# Side-chain substitutions in a nanobody against a peptide synthase

The target was a peptide synthase from Pseudomonadota, possibly a single domain of it: MKDKIKKIYSEELNYPALSEQDDFYDVGGHSLIMTKIRKRFISELNLNVPIDSLFRYLTVESLYNHIK

The starting binder was a 124-residue nanobody: QVQLQQSGGGLVQAGGSLRLSCAASGRTFSRYDLGWFRQAPGKEREFVGGIILRDDYTTYADSVRGRFTISRDDAKATVYLQMNSLKPEDTAVYYCATRLPGKTMDTPEGYGIWGQGTQVTVSS

Backbone model:
């Protein structure tokens, strides 16, 4: 699941070299991208993560550790 | 380097309100994320709320949600914590701090620069 989450982040950020420790805002993130990521979590992964969690856990690693 | 100067604390009766200020010095105020934490005597610092200044996104601990509001004044490079419906259990030293890149918003270890602290005392 972590790899699928990272793939969604890297695609929406247009940043193929994304690491799971990269800060979302440092690599060009903003709230519109976060909304798109959450939509794909629901549609592709069946993950209904609250949007607040995505804003609190700003790396793939930290978000995964929160929801696993 | 940013420095944080806090103000606005004091003594208030239960049910009252206070507004805390956290003024930042620095060129790129709006590029920071700020968190508010509080520490009661003999307890660990706990997350109160935070703001992602770049997106104007605010989040709050459940214990204060609906009572506390974070806002900003970019002209003064200042973040505010408006505290309403205060309870005796809100009594603590309140700190503002800047989030380190790649760290979570709700843990003190994720923050690098801290304000000096402001005492808030809520009497019953």
């Amino acid at each position: 699941m972590k790899d699928k989450i990272k793939k969604i982040y890297s695609e929406e950020l247009n940043y193929p070299a994304l690491s799971e420790q990269d800060d979302f805002y440092d690599v060009g993130g903003h709230s519109l991208i976060m909304t798109k990521i959450r939509k794909r979590f629901i549609s592709e992964l069946n993950l209904n993560v609250p949007i607040d969690s995505l804003f609190r856990y700003l790396t793939v690693e930290s978000l995964y550790n929160h929801i696993k | 380097q940013v420095q944080l100067q806090q103000s606005g604390g004091g003594l208030v009766q239960a049910g009252g309100s206070l507004r805390l200020s956290c003024a930042a010095s620095g060129r790129t105020f709006s590029r920071y994320d700020l968190g508010w934490f509080r520490q009661a005597p003999g307890k660990e610092r706990e997350f109160v709320g935070g703001i992602i200044l770049r997106d104007d996104y605010t989040t709050y601990a459940d214990s204060v949600r609906g009572r506390f509001t974070i806002s900003r004044d970019d002209a003064k490079a200042t973040v505010y914590l408006q505290m309403n419906s205060l309870k005796p259990e809100d009594t603590a030293v309140y700190y503002c701090a800047t989030r380190l890149p790649g760290k979570t918003m709700d843990t003190p270890e994720g923050y690098g620069i801290w304000g000096q602290g402001t005492q808030v005392t809520v009497s019953s």

The modelled site included the target's helical residues Tyr25, Ser31, Asp52, Phe55 and Arg56 and its loop residues Asp23, His30 and Tyr57. The nanobody met it mainly through CDR2 and CDR3. Numbering runs sequentially along each chain, without an antibody scheme.

All structures and binding effects here came from computation rather than experiment. Each design was built on, and compared with, the best so far, called the template. Substitutions always refer to the binder.

## Ile52Trp and Asp55Asn

This pair ranked far worse and gave no reliable pose. In the template's CDR2, Ile52 packed against the target's Tyr25 and Phe55, while Asp55 hydrogen-bonded to the target's Tyr25 and Ser31. Tryptophan's bulk or the lost charge could have been responsible.

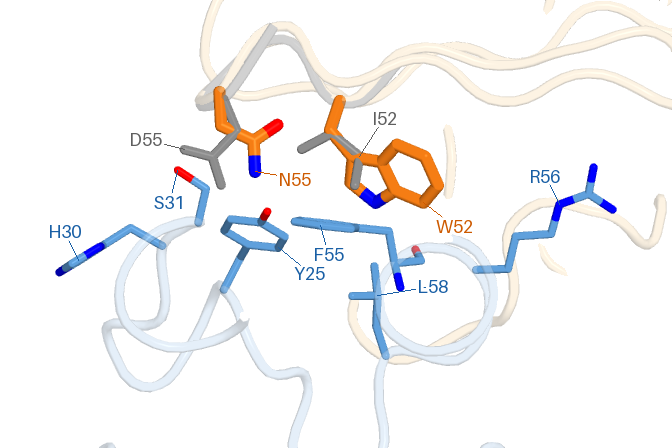
Ile52Trp and Asp55Asn overlaid on the template's pose near target Tyr25, Ser31 and Phe55, with old side chains gray, new ones orange and target residues blue. These views use one predicted model apiece and draw its polar contacts as dashes; the text goes by what most predictions agree on, which may be fewer bonds.

## Thr59His and Asp106Tyr

Computed binding went down sharply, and the pose became uncertain. Thr59 in CDR2 had hydrogen-bonded to the target's Asp52 and Arg56. Asp106 in CDR3 had formed a salt bridge with that arginine and a hydrogen bond to the target's Tyr57. The effects of the two larger rings could not be separated.

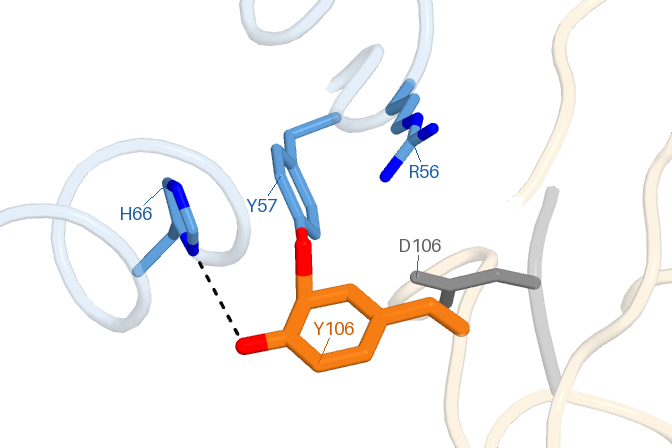
Asp106Tyr with target Arg56, Tyr57 and His66.

## Thr59Ala

Alanine was predicted to be harmful, and no dependable pose emerged. It lacks the hydroxyl with which threonine can both donate and accept hydrogen bonds, which suggested that the links to the target's Asp52 and Arg56 mattered.

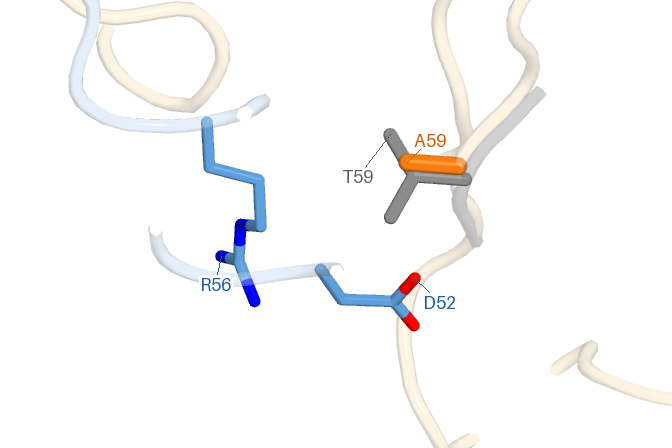
Thr59Ala with target Asp52 and Arg56.

## Thr28Asp and Thr104Val

This design ranked better and became the template. Position 28 in CDR1 had no stable target contact before or after. In CDR3, Val104 packed against the target's Tyr57, as threonine had. Exchanging a hydroxyl for a methyl may have suited that aromatic ring, although neither substitution was tested alone.

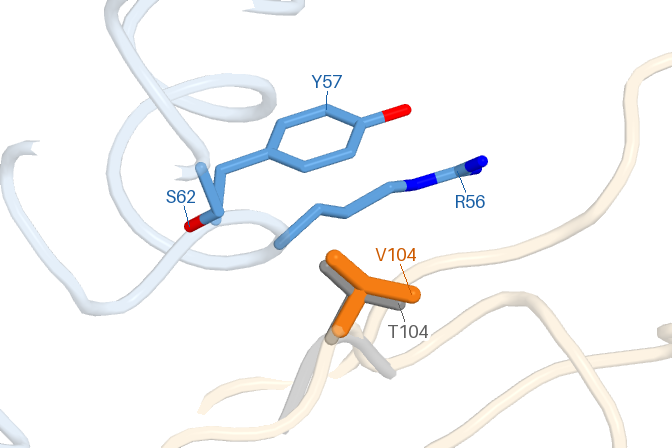
Thr104Val with target Arg56, Tyr57 and Ser62.

## Arg99Leu

With leucine, computed binding fell steeply and the binder could not be placed with confidence. Arg99 in CDR3 had formed a salt bridge with the target's Asp23, which a shorter, uncharged side chain cannot reproduce.

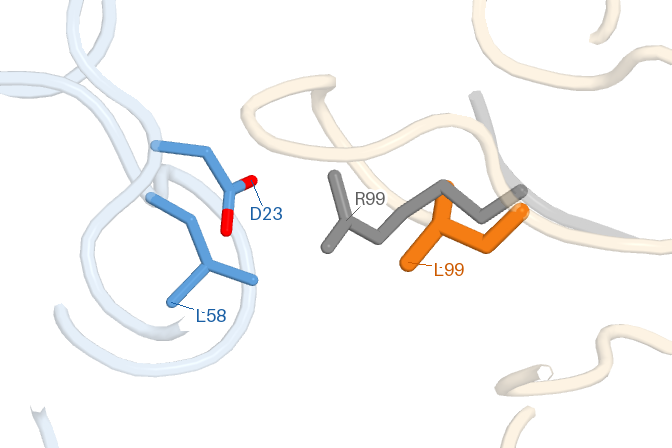
Arg99Leu overlaid on the template's pose near target Asp23 and Leu58.

## Lys103Gly

Glycine ranked far better and was carried forward. Lys103 in CDR3 had made no lasting target contact, and Gly103 only grazed the target's Arg56, so contacts did not explain the gain. Glycine may have allowed a favorable loop conformation, or removed an unhelpful positive charge.

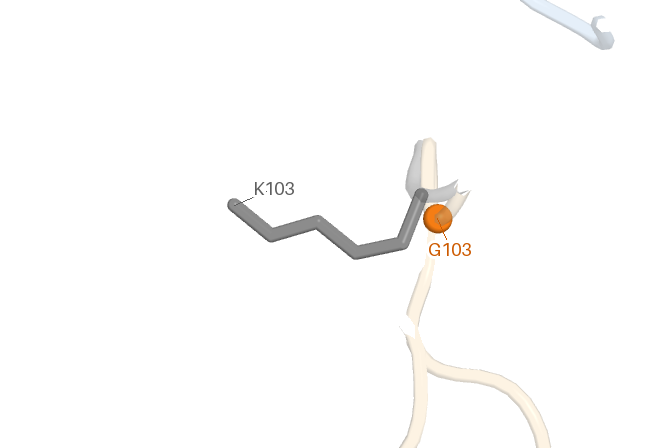
Lys103Gly, with no target residue close enough to be drawn.

## Gly102Leu

This substitution was predicted to be very harmful, leaving no trustworthy pose. The backbone of Gly102 in CDR3 had hydrogen-bonded to the target's Asp23. Leucine might have crowded that close approach or restricted the backbone angles it required.

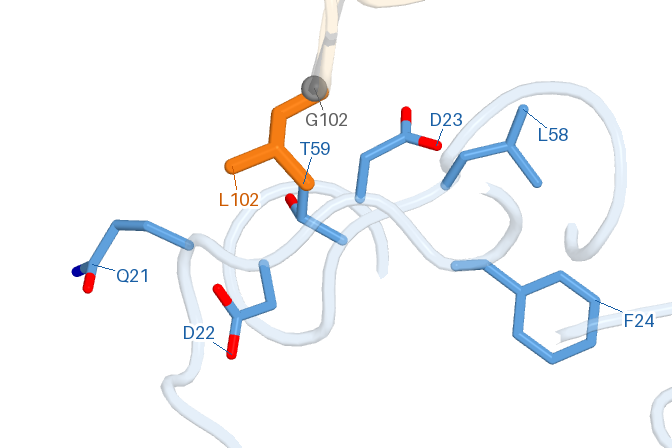
Gly102Leu overlaid on the template's pose near target Asp22, Asp23 and Leu58.

## Tyr57Phe and Arg99Tyr

Together these ranked far worse, with the pose unresolved. The binder's Tyr57 in CDR2 had hydrogen-bonded to the target's Asp52 and packed against it and Phe55. Phenylalanine removed the hydroxyl, while Tyr99 removed the charge facing the target's Asp23. Either loss might have sufficed.

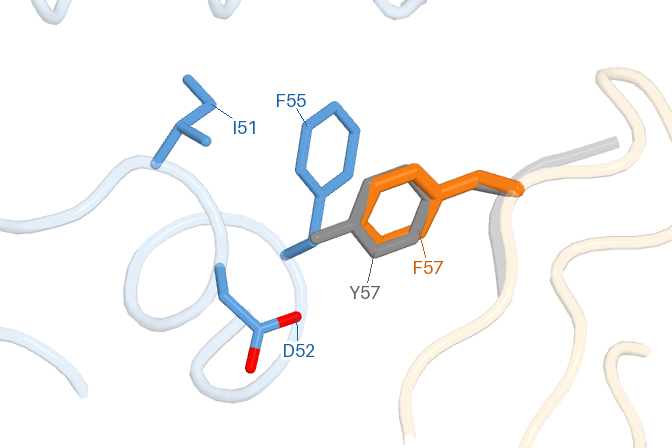
Tyr57Phe overlaid on the template's pose near target Ile51, Asp52 and Phe55.

## Arg99Lys

Computed binding went down greatly, even though the charge was kept. Lys99 merely brushed the target's Asp23 and Leu58. The binder's Arg54 took over the salt bridge to Asp23, and its Gly102 lost the backbone hydrogen bond there. Arginine's reach and broad guanidinium group therefore seemed to matter beyond charge alone.

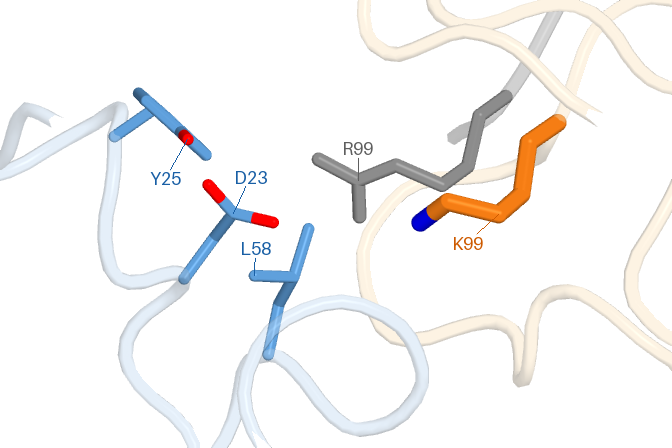
Arg99Lys with target Asp23, Tyr25 and Leu58.

## Asp106Val

Valine was predicted to be helpful and joined the template. The salt bridge to the target's Arg56 gave way to packing against that residue, and the binder's Arg99 gained packing on the target's Leu58. Charged groups pay a cost for shedding water, so a compact nonpolar contact may have been the better trade here.

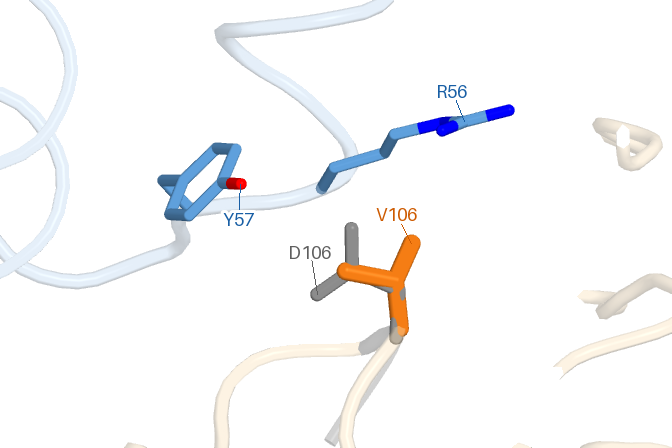
Asp106Val with target Arg56 and Tyr57.

## Asp55Val

The same exchange in CDR2 ranked far worse and yielded no convincing pose. Asp55 had hydrogen-bonded to the target's Tyr25 and to both side chain and backbone of Ser31, while packing against His30. Valine has no acceptor atoms for such a polar network, which probably explained the loss.

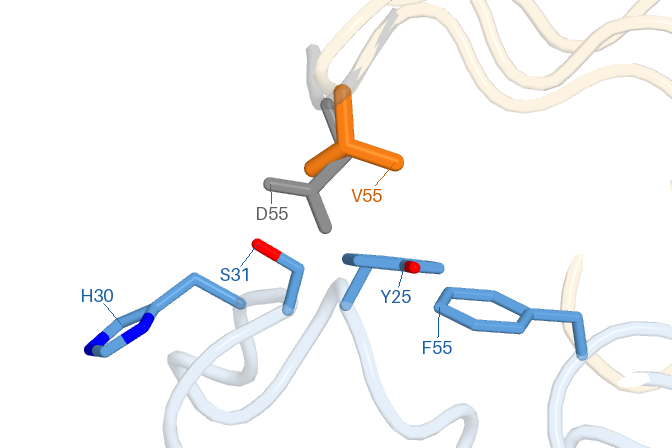
Asp55Val with target Tyr25, His30, Ser31 and Phe55.

## Tyr57Thr and Thr59Ser

Computed binding dropped heavily, and no pose could be trusted. Both CDR2 positions had hydrogen-bonded to the target's Asp52, and both retained a hydroxyl. However, threonine lacks tyrosine's reach and the ring that lay against the target's Phe55, while serine is less constrained than threonine. Hydroxyl placement may have mattered at either position.

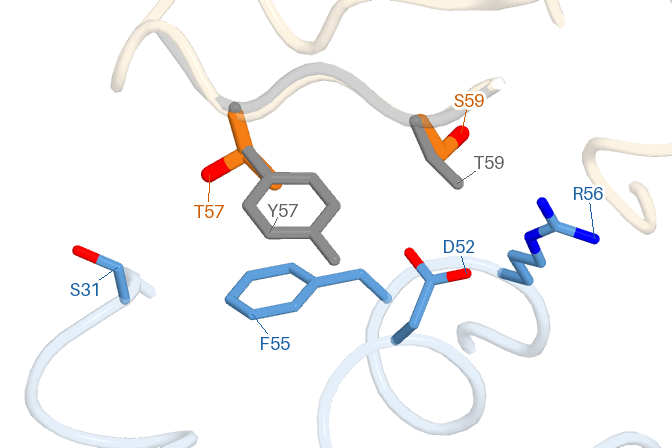
Tyr57Thr and Thr59Ser overlaid on the template's pose near target Asp52, Phe55 and Arg56.

## Gly102Leu on the updated template

With Val106 now present, leucine again ranked far worse. The binder adopted a different pose, in which Leu102 packed against the target's Val49, Pro50 and His66 and the backbone bond to Asp23 was gone. This was consistent with leucine fitting poorly in the original arrangement.

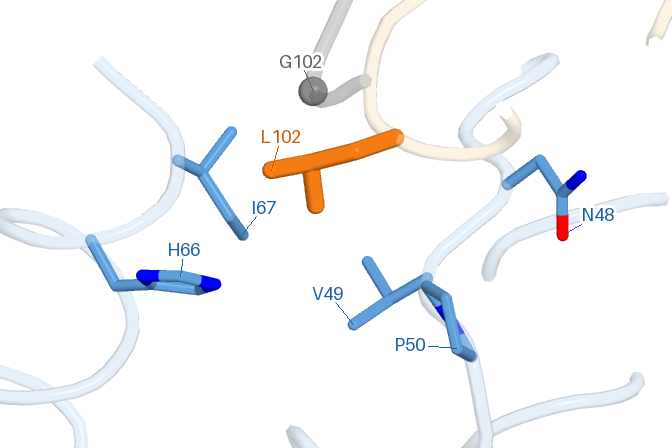
Gly102Leu near target Val49, Pro50 and His66, with the template overlaid on this design's pose.

## Arg54Tyr and Tyr57Phe

The combination was predicted to be strongly harmful and had no well-defined pose. Arg54 in CDR2 had packed against the target's Tyr25, and Phe57 again lacked the hydroxyl for the target's Asp52. That hydroxyl was a plausible cause, but the rigid new ring at 54 could also have contributed.

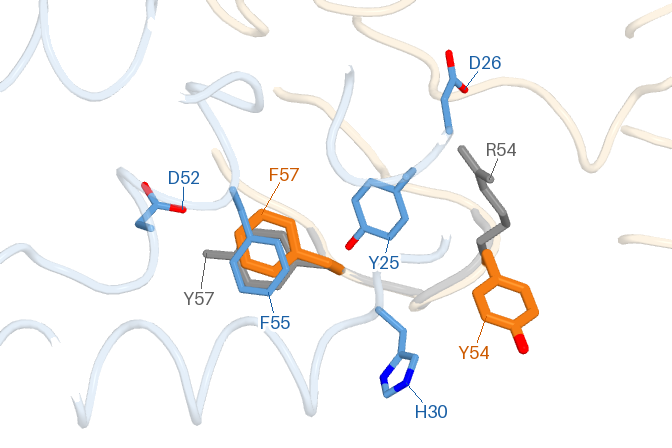
Arg54Tyr and Tyr57Phe overlaid on the template's pose near target Tyr25, Asp52 and Phe55.

## Asp33Ser and Arg54Met

Computed binding went up, and both substitutions were kept. Neither residue at CDR1 position 33 touched the target consistently. Met54 preserved arginine's packing against the target's Tyr25, suggesting that a flexible, uncharged chain could serve there. The gain could not be assigned to either change alone.

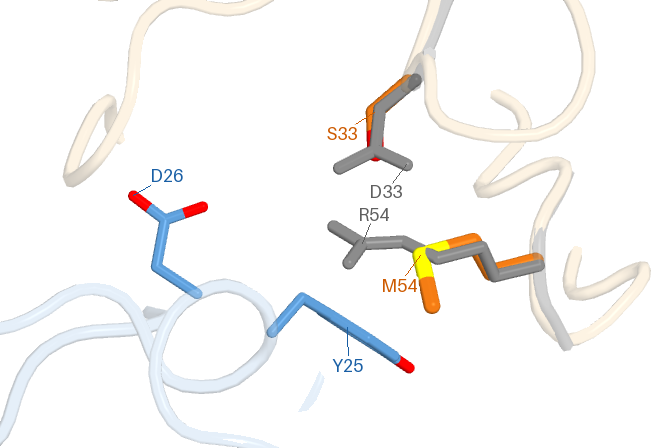
Arg54Met and Asp33Ser, with target Tyr25 and Asp26.

## Thr59Tyr and Leu100Tyr

This design ranked far worse. Tyr59 packed against the target's Asp52 and Arg56 without threonine's hydrogen bonds, while CDR3 position 100 still only skimmed the target's Asp23. The binder's Tyr60 lost its backbone bond to Arg56, and its Arg99 exchanged the Asp23 salt bridge for bonds to the target's backbone at Phe55 and Arg56. The added bulk may have shifted the interface.

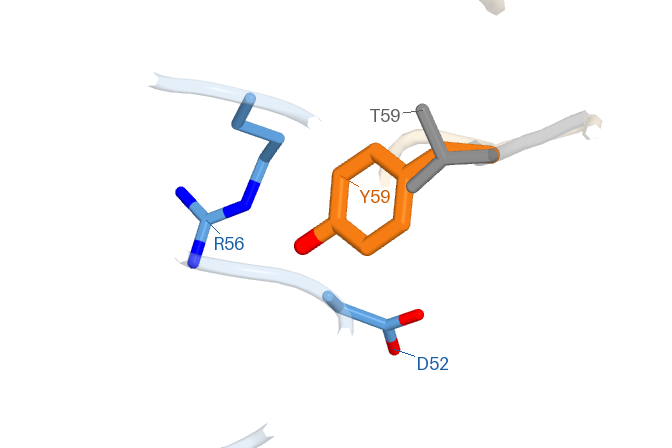
Thr59Tyr with target Asp52 and Arg56.

## Gly103Lys

Restoring lysine sent computed binding far down. Gly103 had no persistent target contact in this template. Lys103 lightly touched the target's Asp23, and the binder's Pro101 gained packing there. These contacts did not account for the loss, but the reversal supported the earlier preference for glycine.

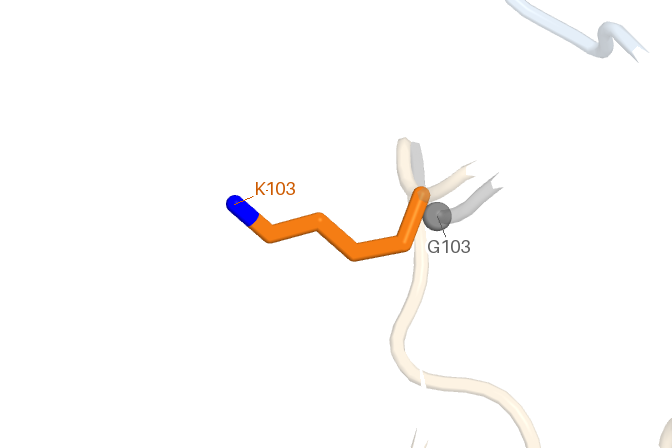
Gly103Lys, with no target residue near enough to be shown.

## Asp55Gly and Leu100Phe

These substitutions were predicted to be very harmful. Gly55 kept only a faint contact with the target's Ser31, losing aspartate's hydrogen bonds and packing. Phe100 lost leucine's marginal contact with the target's Asp23, which the binder's Pro101 now packed against. The missing aspartate was the likelier cause, given Asp55Val, though it was not isolated here.

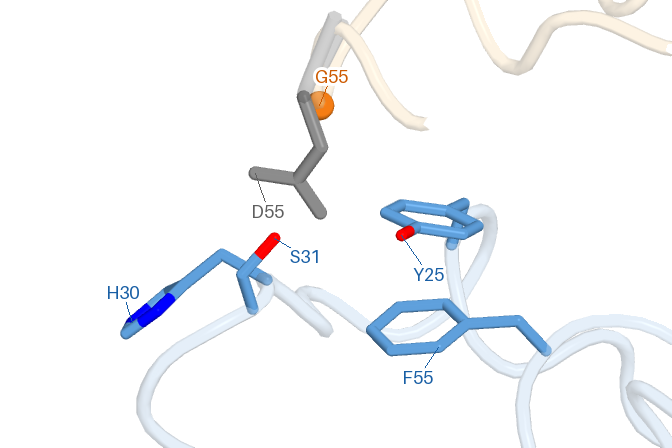
Asp55Gly with target Tyr25, His30, Ser31 and Phe55.

## Tyr57Lys

Lysine ranked far worse. It still packed against the target's Phe55, but lost the hydrogen bond to the target's Asp52 and formed no salt bridge in its place. A flexible positive side chain was apparently no replacement for a hydroxyl held by a rigid ring.

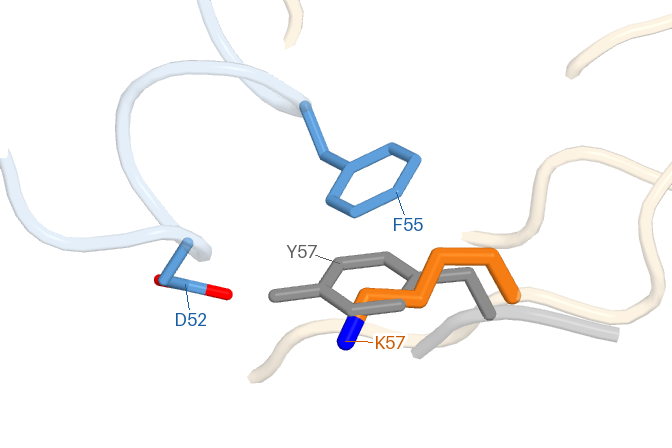
Tyr57Lys with target Asp52 and Phe55.

## The resulting nanobody

The best design combined Thr28Asp, Asp33Ser, Arg54Met, Lys103Gly, Thr104Val and Asp106Val. It ranked far better than the start and had a confidently predicted interface.

Its sequence was: QVQLQQSGGGLVQAGGSLRLSCAASGRDFSRYSLGWFRQAPGKEREFVGGIILMDDYTTYADSVRGRFTISRDDAKATVYLQMNSLKPEDTAVYYCATRLPGGVMVTPEGYGIWGQGTQVTVSS

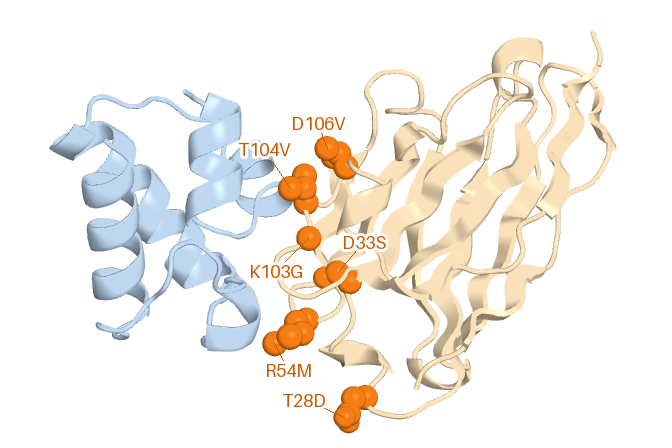
The final complex, with the target pale blue, the binder pale orange and side chains that differ from the start as orange spheres.

## What this target wants from a binder

The predictions favored keeping a precise set of polar contacts. In CDR2, these were Asp55 for the target's Tyr25 and Ser31, Tyr57 for its Asp52 and Phe55, and Thr59 for its Asp52 and Arg56. In CDR3, Arg99 and the backbone of Gly102 held the target's Asp23. The binder's Tyr60 and Met105, never varied, added backbone hydrogen bonds to the target's Arg56.

Around these contacts, the predictions favored modest nonpolar side chains: Ile52 and Met54 against the target's Tyr25, Val104 against its Tyr57, and Val106 against its Arg56. Of these, only Val106 was tested alone. Glycine was strongly preferred to lysine at binder position 103, despite making little contact.

The predictions argued against giving the binder a bulky side chain at 102, removing its hydrogen-bonding groups at 55, 57 or 59, or replacing its Arg99, even with lysine. Every design that introduced a new aromatic ring also ranked far worse, although each carried a second substitution.